The starting design was an antibody Fv modelled against the epsilon subunit of ATP synthase F1 from a Bacteroidales bacterium, its heavy chain lying mainly across target strands and its light chain against neighbouring loops. A structure prediction model supplied every structure and binding outcome here; none was measured.

Target: MNLIIISPEKMIYNGKVSAVSVPGKNGRFTVLHNHAAIISTLVKGSIDYKTEEGTSSLEISSGLVEVNKNNITICIEQ

Starting design: VH: EVQLEQSGAELMKPGASVKISCKATGYTDSFDYMEWIKQRPGHSLEWIGEIFLDIGTSYYNEKVKGKVTFTADASSNTAYMQLSSLTSEDSAVYYCARMDEDDSYWGQGTTLTVSS VL: DIELTQSPATLSVTPGDSVSLSCRASQSVLDVLHWYQQKSHESPRLLIKYASELASGIPSRFSGSGSGTDFTLSINSVETEDFGVYFCQQAFIEPYTFGGGTKLDIK

Predicted complex (target, then binder):
Amino acid sequence: MNLIIISPEKMIYNGKVSAVSVPGKNGRFTVLHNHAAIISTLVKGSIDYKTEEGTSSLEISSGLVEVNKNNITICIEQ
Amino acid sequence: EVQLEQSGAELMKPGASVKISCKATGYTDSFDYMEWIKQRPGHSLEWIGEIFLDIGTSYYNEKVKGKVTFTADASSNTAYMQLSSLTSEDSAVYYCARMDEDDSYWGQGTTLTVSS
Amino acid sequence: DIELTQSPATLSVTPGDSVSLSCRASQSVLDVLHWYQQKSHESPRLLIKYASELASGIPSRFSGSGSGTDFTLSINSVETEDFGVYFCQQAFIEPYTFGGGTKLDIK
């Protein structure tokens, strides 16, 4: 899967991932390969994502995630 | 290939604490992510929560908050689940599991019996 | 929590029969629903991921369909090795939840 994480100021991440776990407004969920398309608002919490180099964690105050055909775009506020 | 090996069966008294281990073995450059599942005899499966082993972040089912604590040793690919203040309702088989892109891997289960 | 209701609770069949097992969610889980098989004294085994994707090494007589709230696991020509309990699981929103199971028995 491809993950892009952006803030108003910069691109925080752009690369390959095997999993992304996000704090959705209706509950936390994890995106794996072939996850259904979804757009969800994100609440305060951590975005955890798995790269080839290990798991990275990013604390956010709010955001939005779009999942479509193994492409994940996350817009955040810290 | 990833395999999950759990610690052996436990016989415990009410009020005690127990720690169950789950070690991932086999070649992998994969995600260090573990879920824990409870199955009481004659009941369905109950998701307890998850841990990201390499950063130690855990997310719990609210129903088990205060009962269960996850820990991990990322250098040995081992996850731990501690149950405290045991009661007969904690008697179950406990599984560790993980899903990745290709498959779902399950430990063999750890039977916990809490008897007076 | 998202509740999953499986039906029937028990299904008695002869090898060679074709069967369908139902799972209904209390709210939409999109297609983020998985099916597991559990034989007596064994760990669960993944059969179907994301409602319809066959897991690695699973025979093609197994298939899944559905989205939203209504899901079906189908077994075309049941074999003796297929007897056991079948669970659906939603992994859409934490806490993840399982159905009560459907027991597939030999008649």

Numbering runs sequentially along each chain. Heavy-chain F52, I55 and Y59 met target S21, T55 and R28 respectively. Light-chain V32 and Y50 lay against target H35, while light-chain E94 paired backbone to backbone with target R28. Each mutant was built on the best design so far, called the template.

The first mutation was heavy-chain F to I at position 31. Judged against the template, the predicted hold was neither firmer nor looser. The ring had only grazed target K50 and isoleucine made no steady contact, so little seemed at stake. The template was kept.

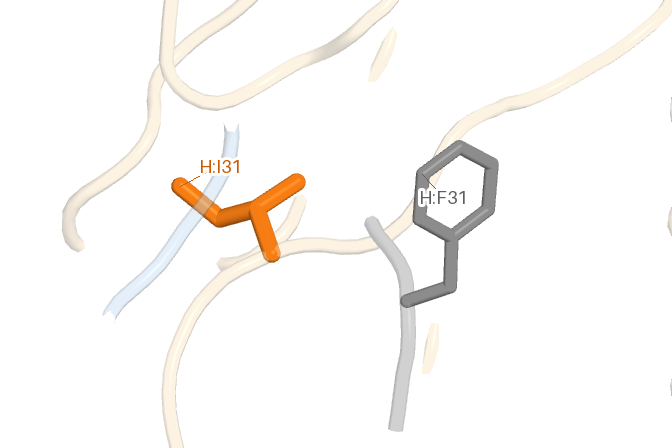
Heavy-chain F to I at position 31, with the old binder laid onto the new pose: old side chain gray, new orange, and no target residue (blue in other close-ups) near enough to draw. Dashes in these pictures mark polar contacts in a single prediction; the text follows the consensus of the predictions, so the two can differ.

The next mutant combined heavy-chain E to Q at position 50 and Y to H at 59 with light-chain L to F at 30. It was expected to bind far more weakly, and could not be placed reliably. Heavy-chain Y59 had hydrogen-bonded to target R28 and D48, which the shorter histidine might not reach, though the other mutations could also have been responsible.

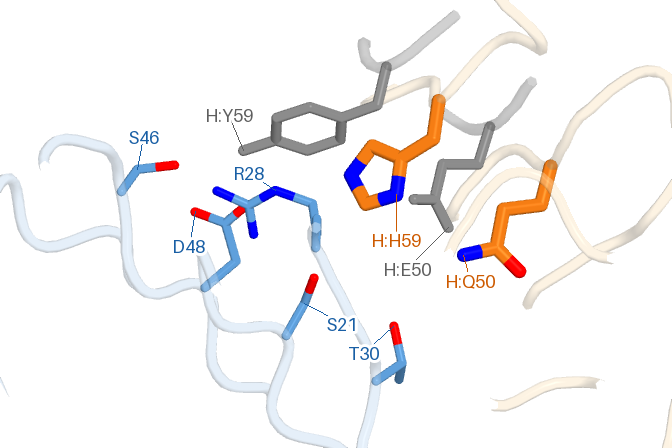
Heavy-chain Y to H at position 59 and E to Q at 50, with target R28, T30 and D48.

With heavy-chain F to L at position 31 and I to V at 55, predicted affinity rose, and this became the template. Leucine made no steady contact. Valine extended the packing from target T55 to S56 and S57, although heavy-chain D54 lost a hydrogen bond to T55. A compact branched side chain may have suited that stretch, but neither mutation was tested alone.

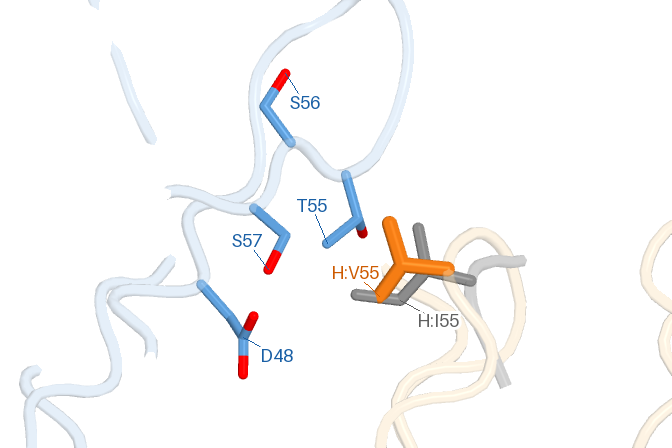
Heavy-chain I to V at position 55, with target T55, S56 and S57.

Heavy-chain Y to S at position 59 came with light-chain Y to R at 50 and F to T at 92. The prediction was a large loss for binding, with no trustworthy pose. Aromatic rings that had rested on target R28, N34, H35 and I38 vanished together, probably removing too much packing surface.

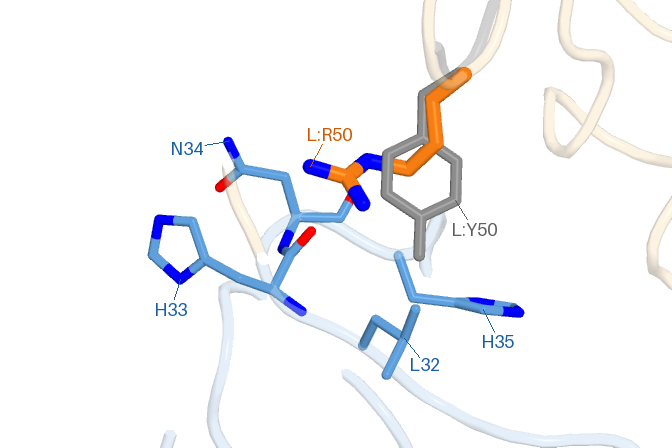
Light-chain Y to R at position 50, laid onto the earlier pose, with target N34 and H35.

Heavy-chain L to E at position 31 and M to F at 99 came next. The modelled hold was far looser, and the placement again uncertain. Methionine had packed against target L32, where a rigid ring might fit poorly, but the added charge could not be ruled out as the cause.

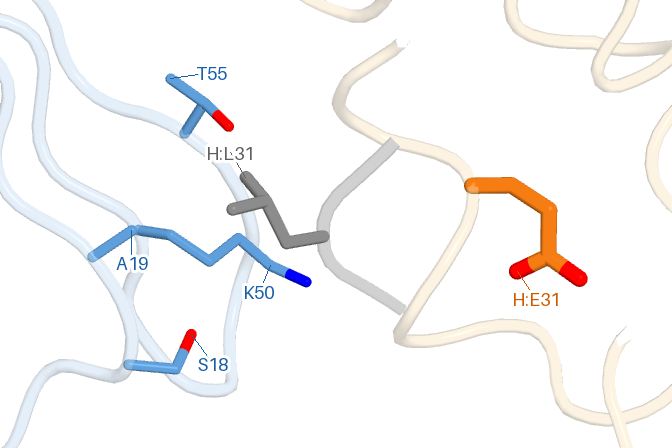
Heavy-chain L to E at position 31, laid onto the earlier pose, with target S18, A19 and K50.

Light-chain I to V at position 93 was expected to bind on par with the template, which stayed. Valine gave up target N26 but kept G27, suggesting that isoleucine's extra carbon contributed little.

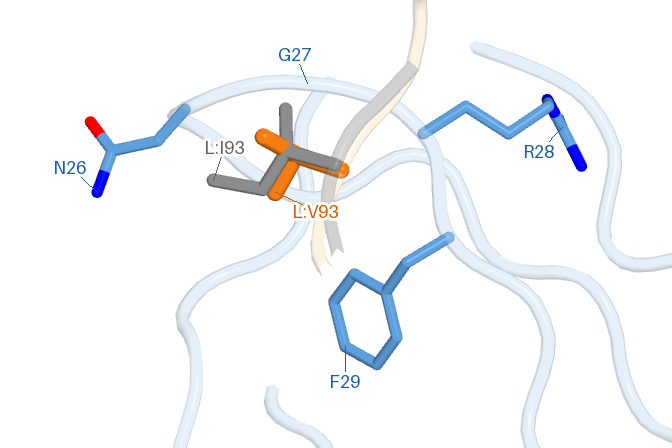
Light-chain I to V at position 93, with target N26 and G27.

For light-chain Y to P at position 50 with F to Y at 92, computed affinity fell steeply. The new tyrosine still packed on target I38, but proline abandoned target N34 and H35, and light-chain E53 lost its hydrogen bond to N34. New heavy-chain bonds to target S18 and T30 apparently could not compensate.

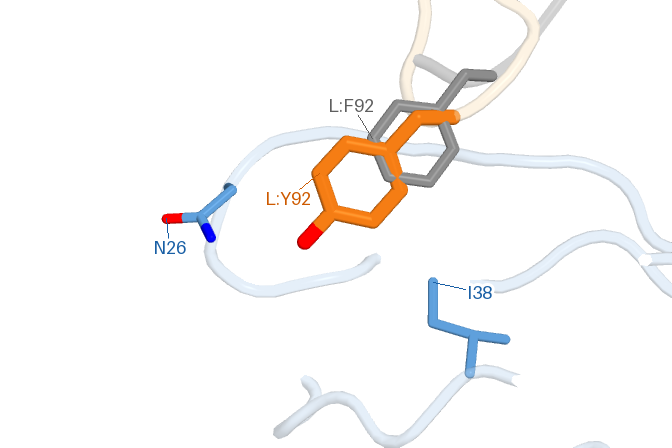
Light-chain F to Y at position 92, with target N26 and I38.

Light-chain I to F at position 93 was, by prediction, a loss for binding. The ring kept target N26 and G27 and added F29, so the contacts did not explain the result. Perhaps it was too bulky for this glycine-containing turn.

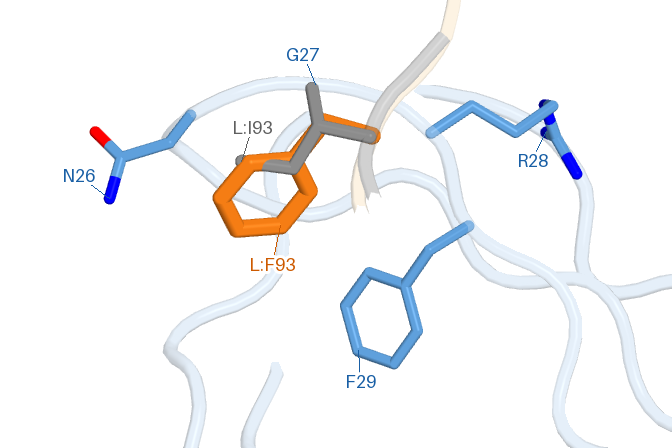
Light-chain I to F at position 93, with target N26, G27 and F29.

Heavy-chain V to S at position 55 loosened the predicted hold. Valine had covered target T55 through S57, whereas serine only brushed T55. The pose shifted and light-chain E53 left target N34, suggesting that packing here helped steady the whole Fv.

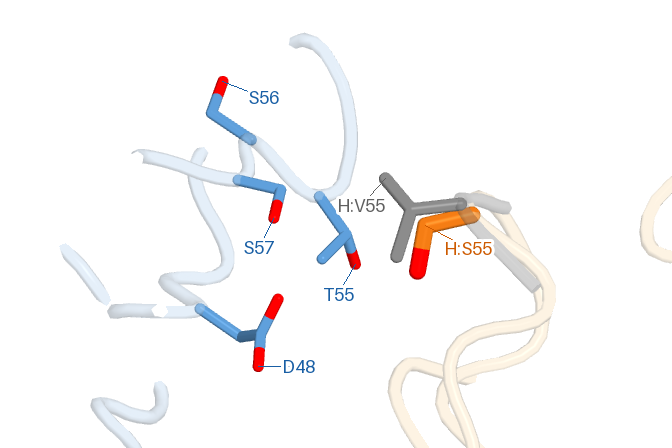
Heavy-chain V to S at position 55, with target T55, S56 and S57.

Light-chain V to L at position 32 was expected to bind more strongly, and became the template. Leucine kept target H35 and also reached A36, while light-chain L30 slipped off target I38. The longer hydrophobic side chain plausibly filled the space beside this loop better.

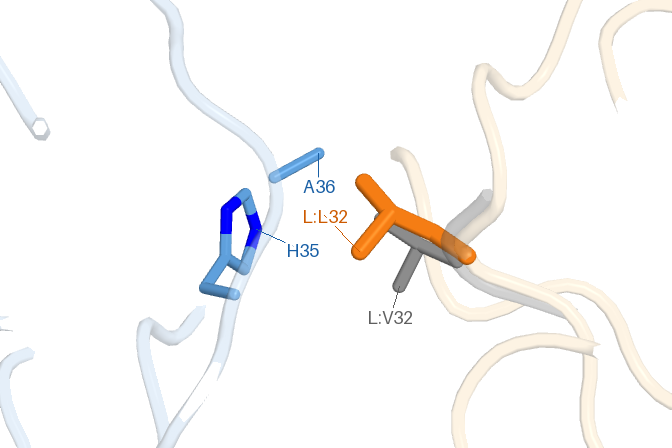
Light-chain V to L at position 32, with target H35 and A36.

When heavy-chain F to N at position 52 joined light-chain L to V at 32 and F to Y at 92, modelled affinity fell. Phenylalanine at heavy-chain 52 had covered target S21, D48 and T55; asparagine scarcely met T55, and the restored valine only skimmed target H35. These losses probably outweighed tyrosine's packing on target I38 and new heavy-chain contacts around target S18 and A19.

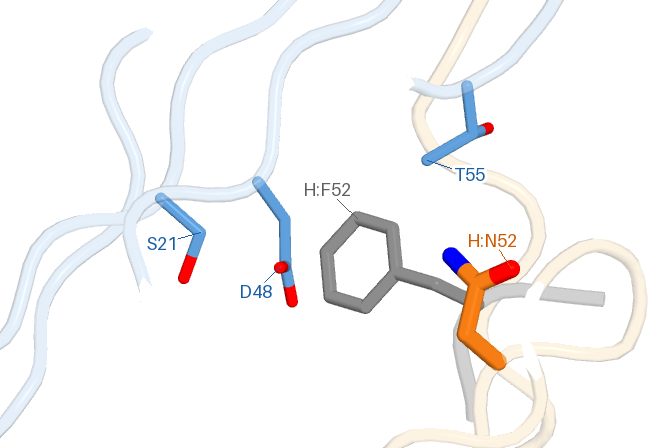
Heavy-chain F to N at position 52, with target S21, D48 and T55.

Light-chain E to Q at position 94 came out as a large predicted loss for binding. Glutamine kept both the backbone bond and the packing with target R28. Light-chain E53 stopped packing on target N34, but that hardly explained so large a drop.

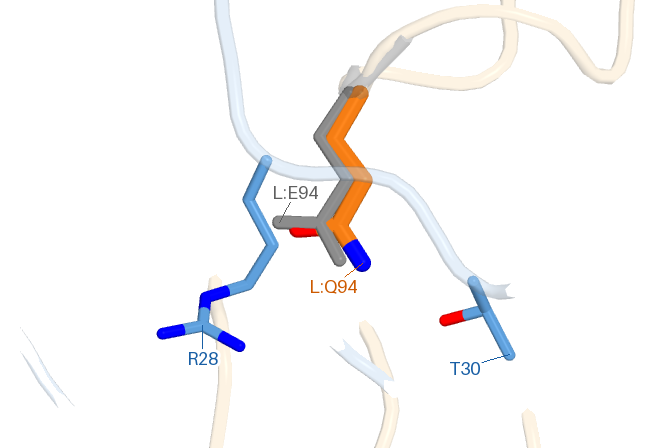
Light-chain E to Q at position 94, with target R28 and T30.

With heavy-chain V to K at position 55, the computed hold was looser than the template's. Lysine packed on target S57 but left T55 and S56, so in this setting the flexible chain seemed to cover the surface less well.

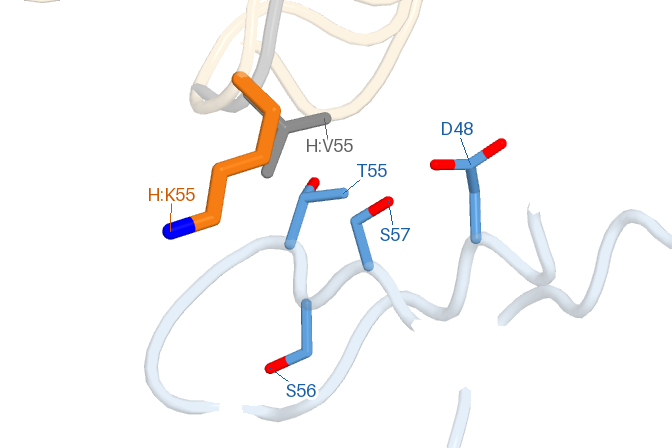
Heavy-chain V to K at position 55, with target T55, S56 and S57.

Heavy-chain E to S at position 101 with light-chain Y to T at 50 was expected to bind far more weakly. Serine only grazed target H33, where glutamate had packed, and threonine lost target N34 and H35. Both replacements were probably too short to reach that loop well.

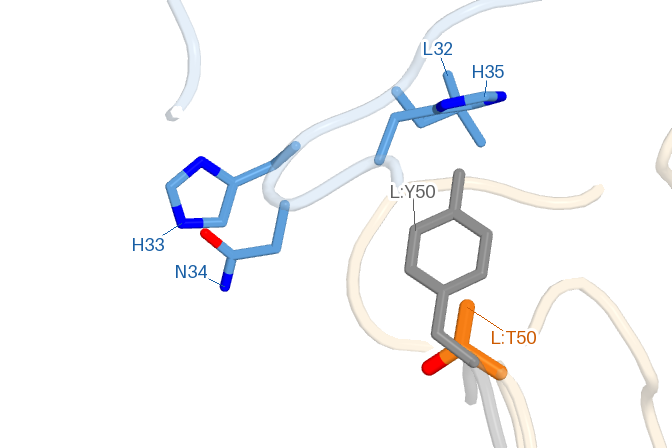
Light-chain Y to T at position 50, with target H33, N34 and H35.

For light-chain Y to T at position 50 alone, predicted affinity also fell steeply, so this mutation sufficed for a large loss. Threonine made no steady contact, and packing on target L32, A36 and D48 disappeared elsewhere. The tyrosine's broad ring seemed to brace the interface beyond its own contacts.

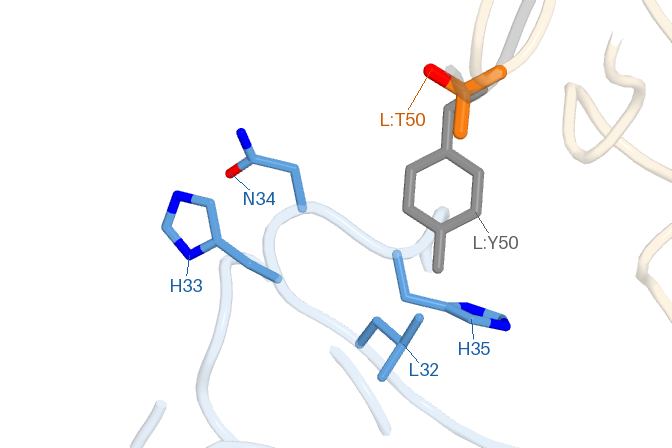
Light-chain Y to T at position 50, with target N34 and H35.

Heavy-chain Y to L at position 33 and V to K at 55 were combined with light-chain I to V at 93. The prediction was a gain for binding, and all were carried forward. Leucine, like the tyrosine before it, touched the target only lightly. Lysine now packed on target T55 and hydrogen-bonded to its backbone, while valine met target N26 and G27.

Heavy-chain D32 and E50 gained hydrogen bonds to target S18 and T30 respectively, though heavy-chain Y59 lost its bond to R28. Neither the lysine nor the valine had helped alone, so the smaller residue at heavy-chain 33 may have let the interface resettle, but it was never tested separately.

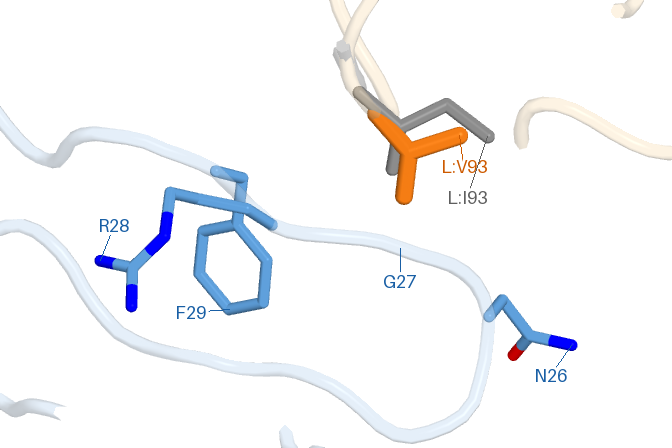
Light-chain I to V at position 93, with target N26 and G27.

Light-chain E to Y at position 94 left the modelled hold looser. Tyrosine kept target R28, packed on F29 and hydrogen-bonded to T30, and heavy-chain Y59 regained its bond to R28. These added contacts left the decline unexplained.

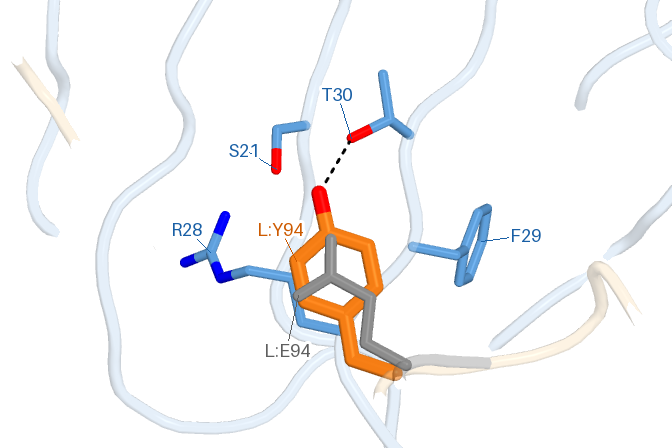
Light-chain E to Y at position 94, with target R28, F29 and T30.

Light-chain E to Q at position 94 was then tried on the current template. It was expected to bind more strongly, and was kept. The backbone bond and packing with target R28 were unchanged, so the contacts offered no reason. The same mutation had fared far worse earlier, suggesting that its effect depended on the surrounding residues.

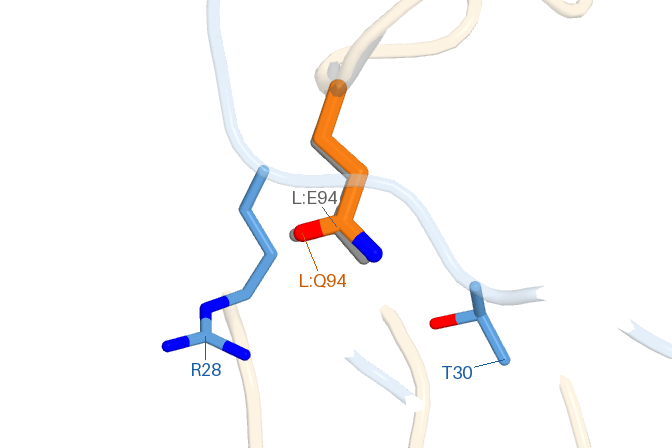
Light-chain E to Q at position 94, with target R28 and T30.

That mutant was the best overall, with a confidently modelled interface and far stronger predicted binding than the start. It carried heavy-chain L31, L33 and K55 and light-chain L32, V93 and Q94.

Final design: VH: EVQLEQSGAELMKPGASVKISCKATGYTDSLDLMEWIKQRPGHSLEWIGEIFLDKGTSYYNEKVKGKVTFTADASSNTAYMQLSSLTSEDSAVYYCARMDEDDSYWGQGTTLTVSS VL: DIELTQSPATLSVTPGDSVSLSCRASQSVLDLLHWYQQKSHESPRLLIKYASELASGIPSRFSGSGSGTDFTLSINSVETEDFGVYFCQQAFVQPYTFGGGTKLDIK

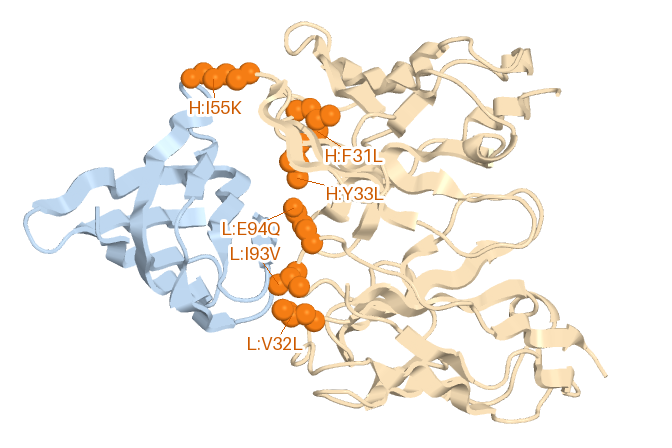
The final complex, with the target pale blue, the binder pale orange and side chains that differ from the start as orange spheres.

On the light chain, the predictions favored tyrosine at 50 and leucine at 32 against the target's H35 loop, a modest aliphatic side chain at 93 beside target G27, and backbone pairing from 94 to target R28. On the heavy chain, the favored design kept aromatic F52 over target S21 and T55, and Y59 bonding to target R28 and D48, although both were only changed alongside other mutations. Heavy-chain D32, E50 and D54 supplied hydrogen bonds to target S18, T30 and T55, and heavy-chain 55 appeared to need enough side chain to pack on target T55.

The predictions disfavored replacing light-chain Y50, putting the aromatic rings tried at light-chain 93 or 94, and shrinking heavy-chain 55 to serine. Heavy-chain K55 and light-chain Q94 were favored only in the right company, and extra contacts alone did not guarantee stronger predicted binding.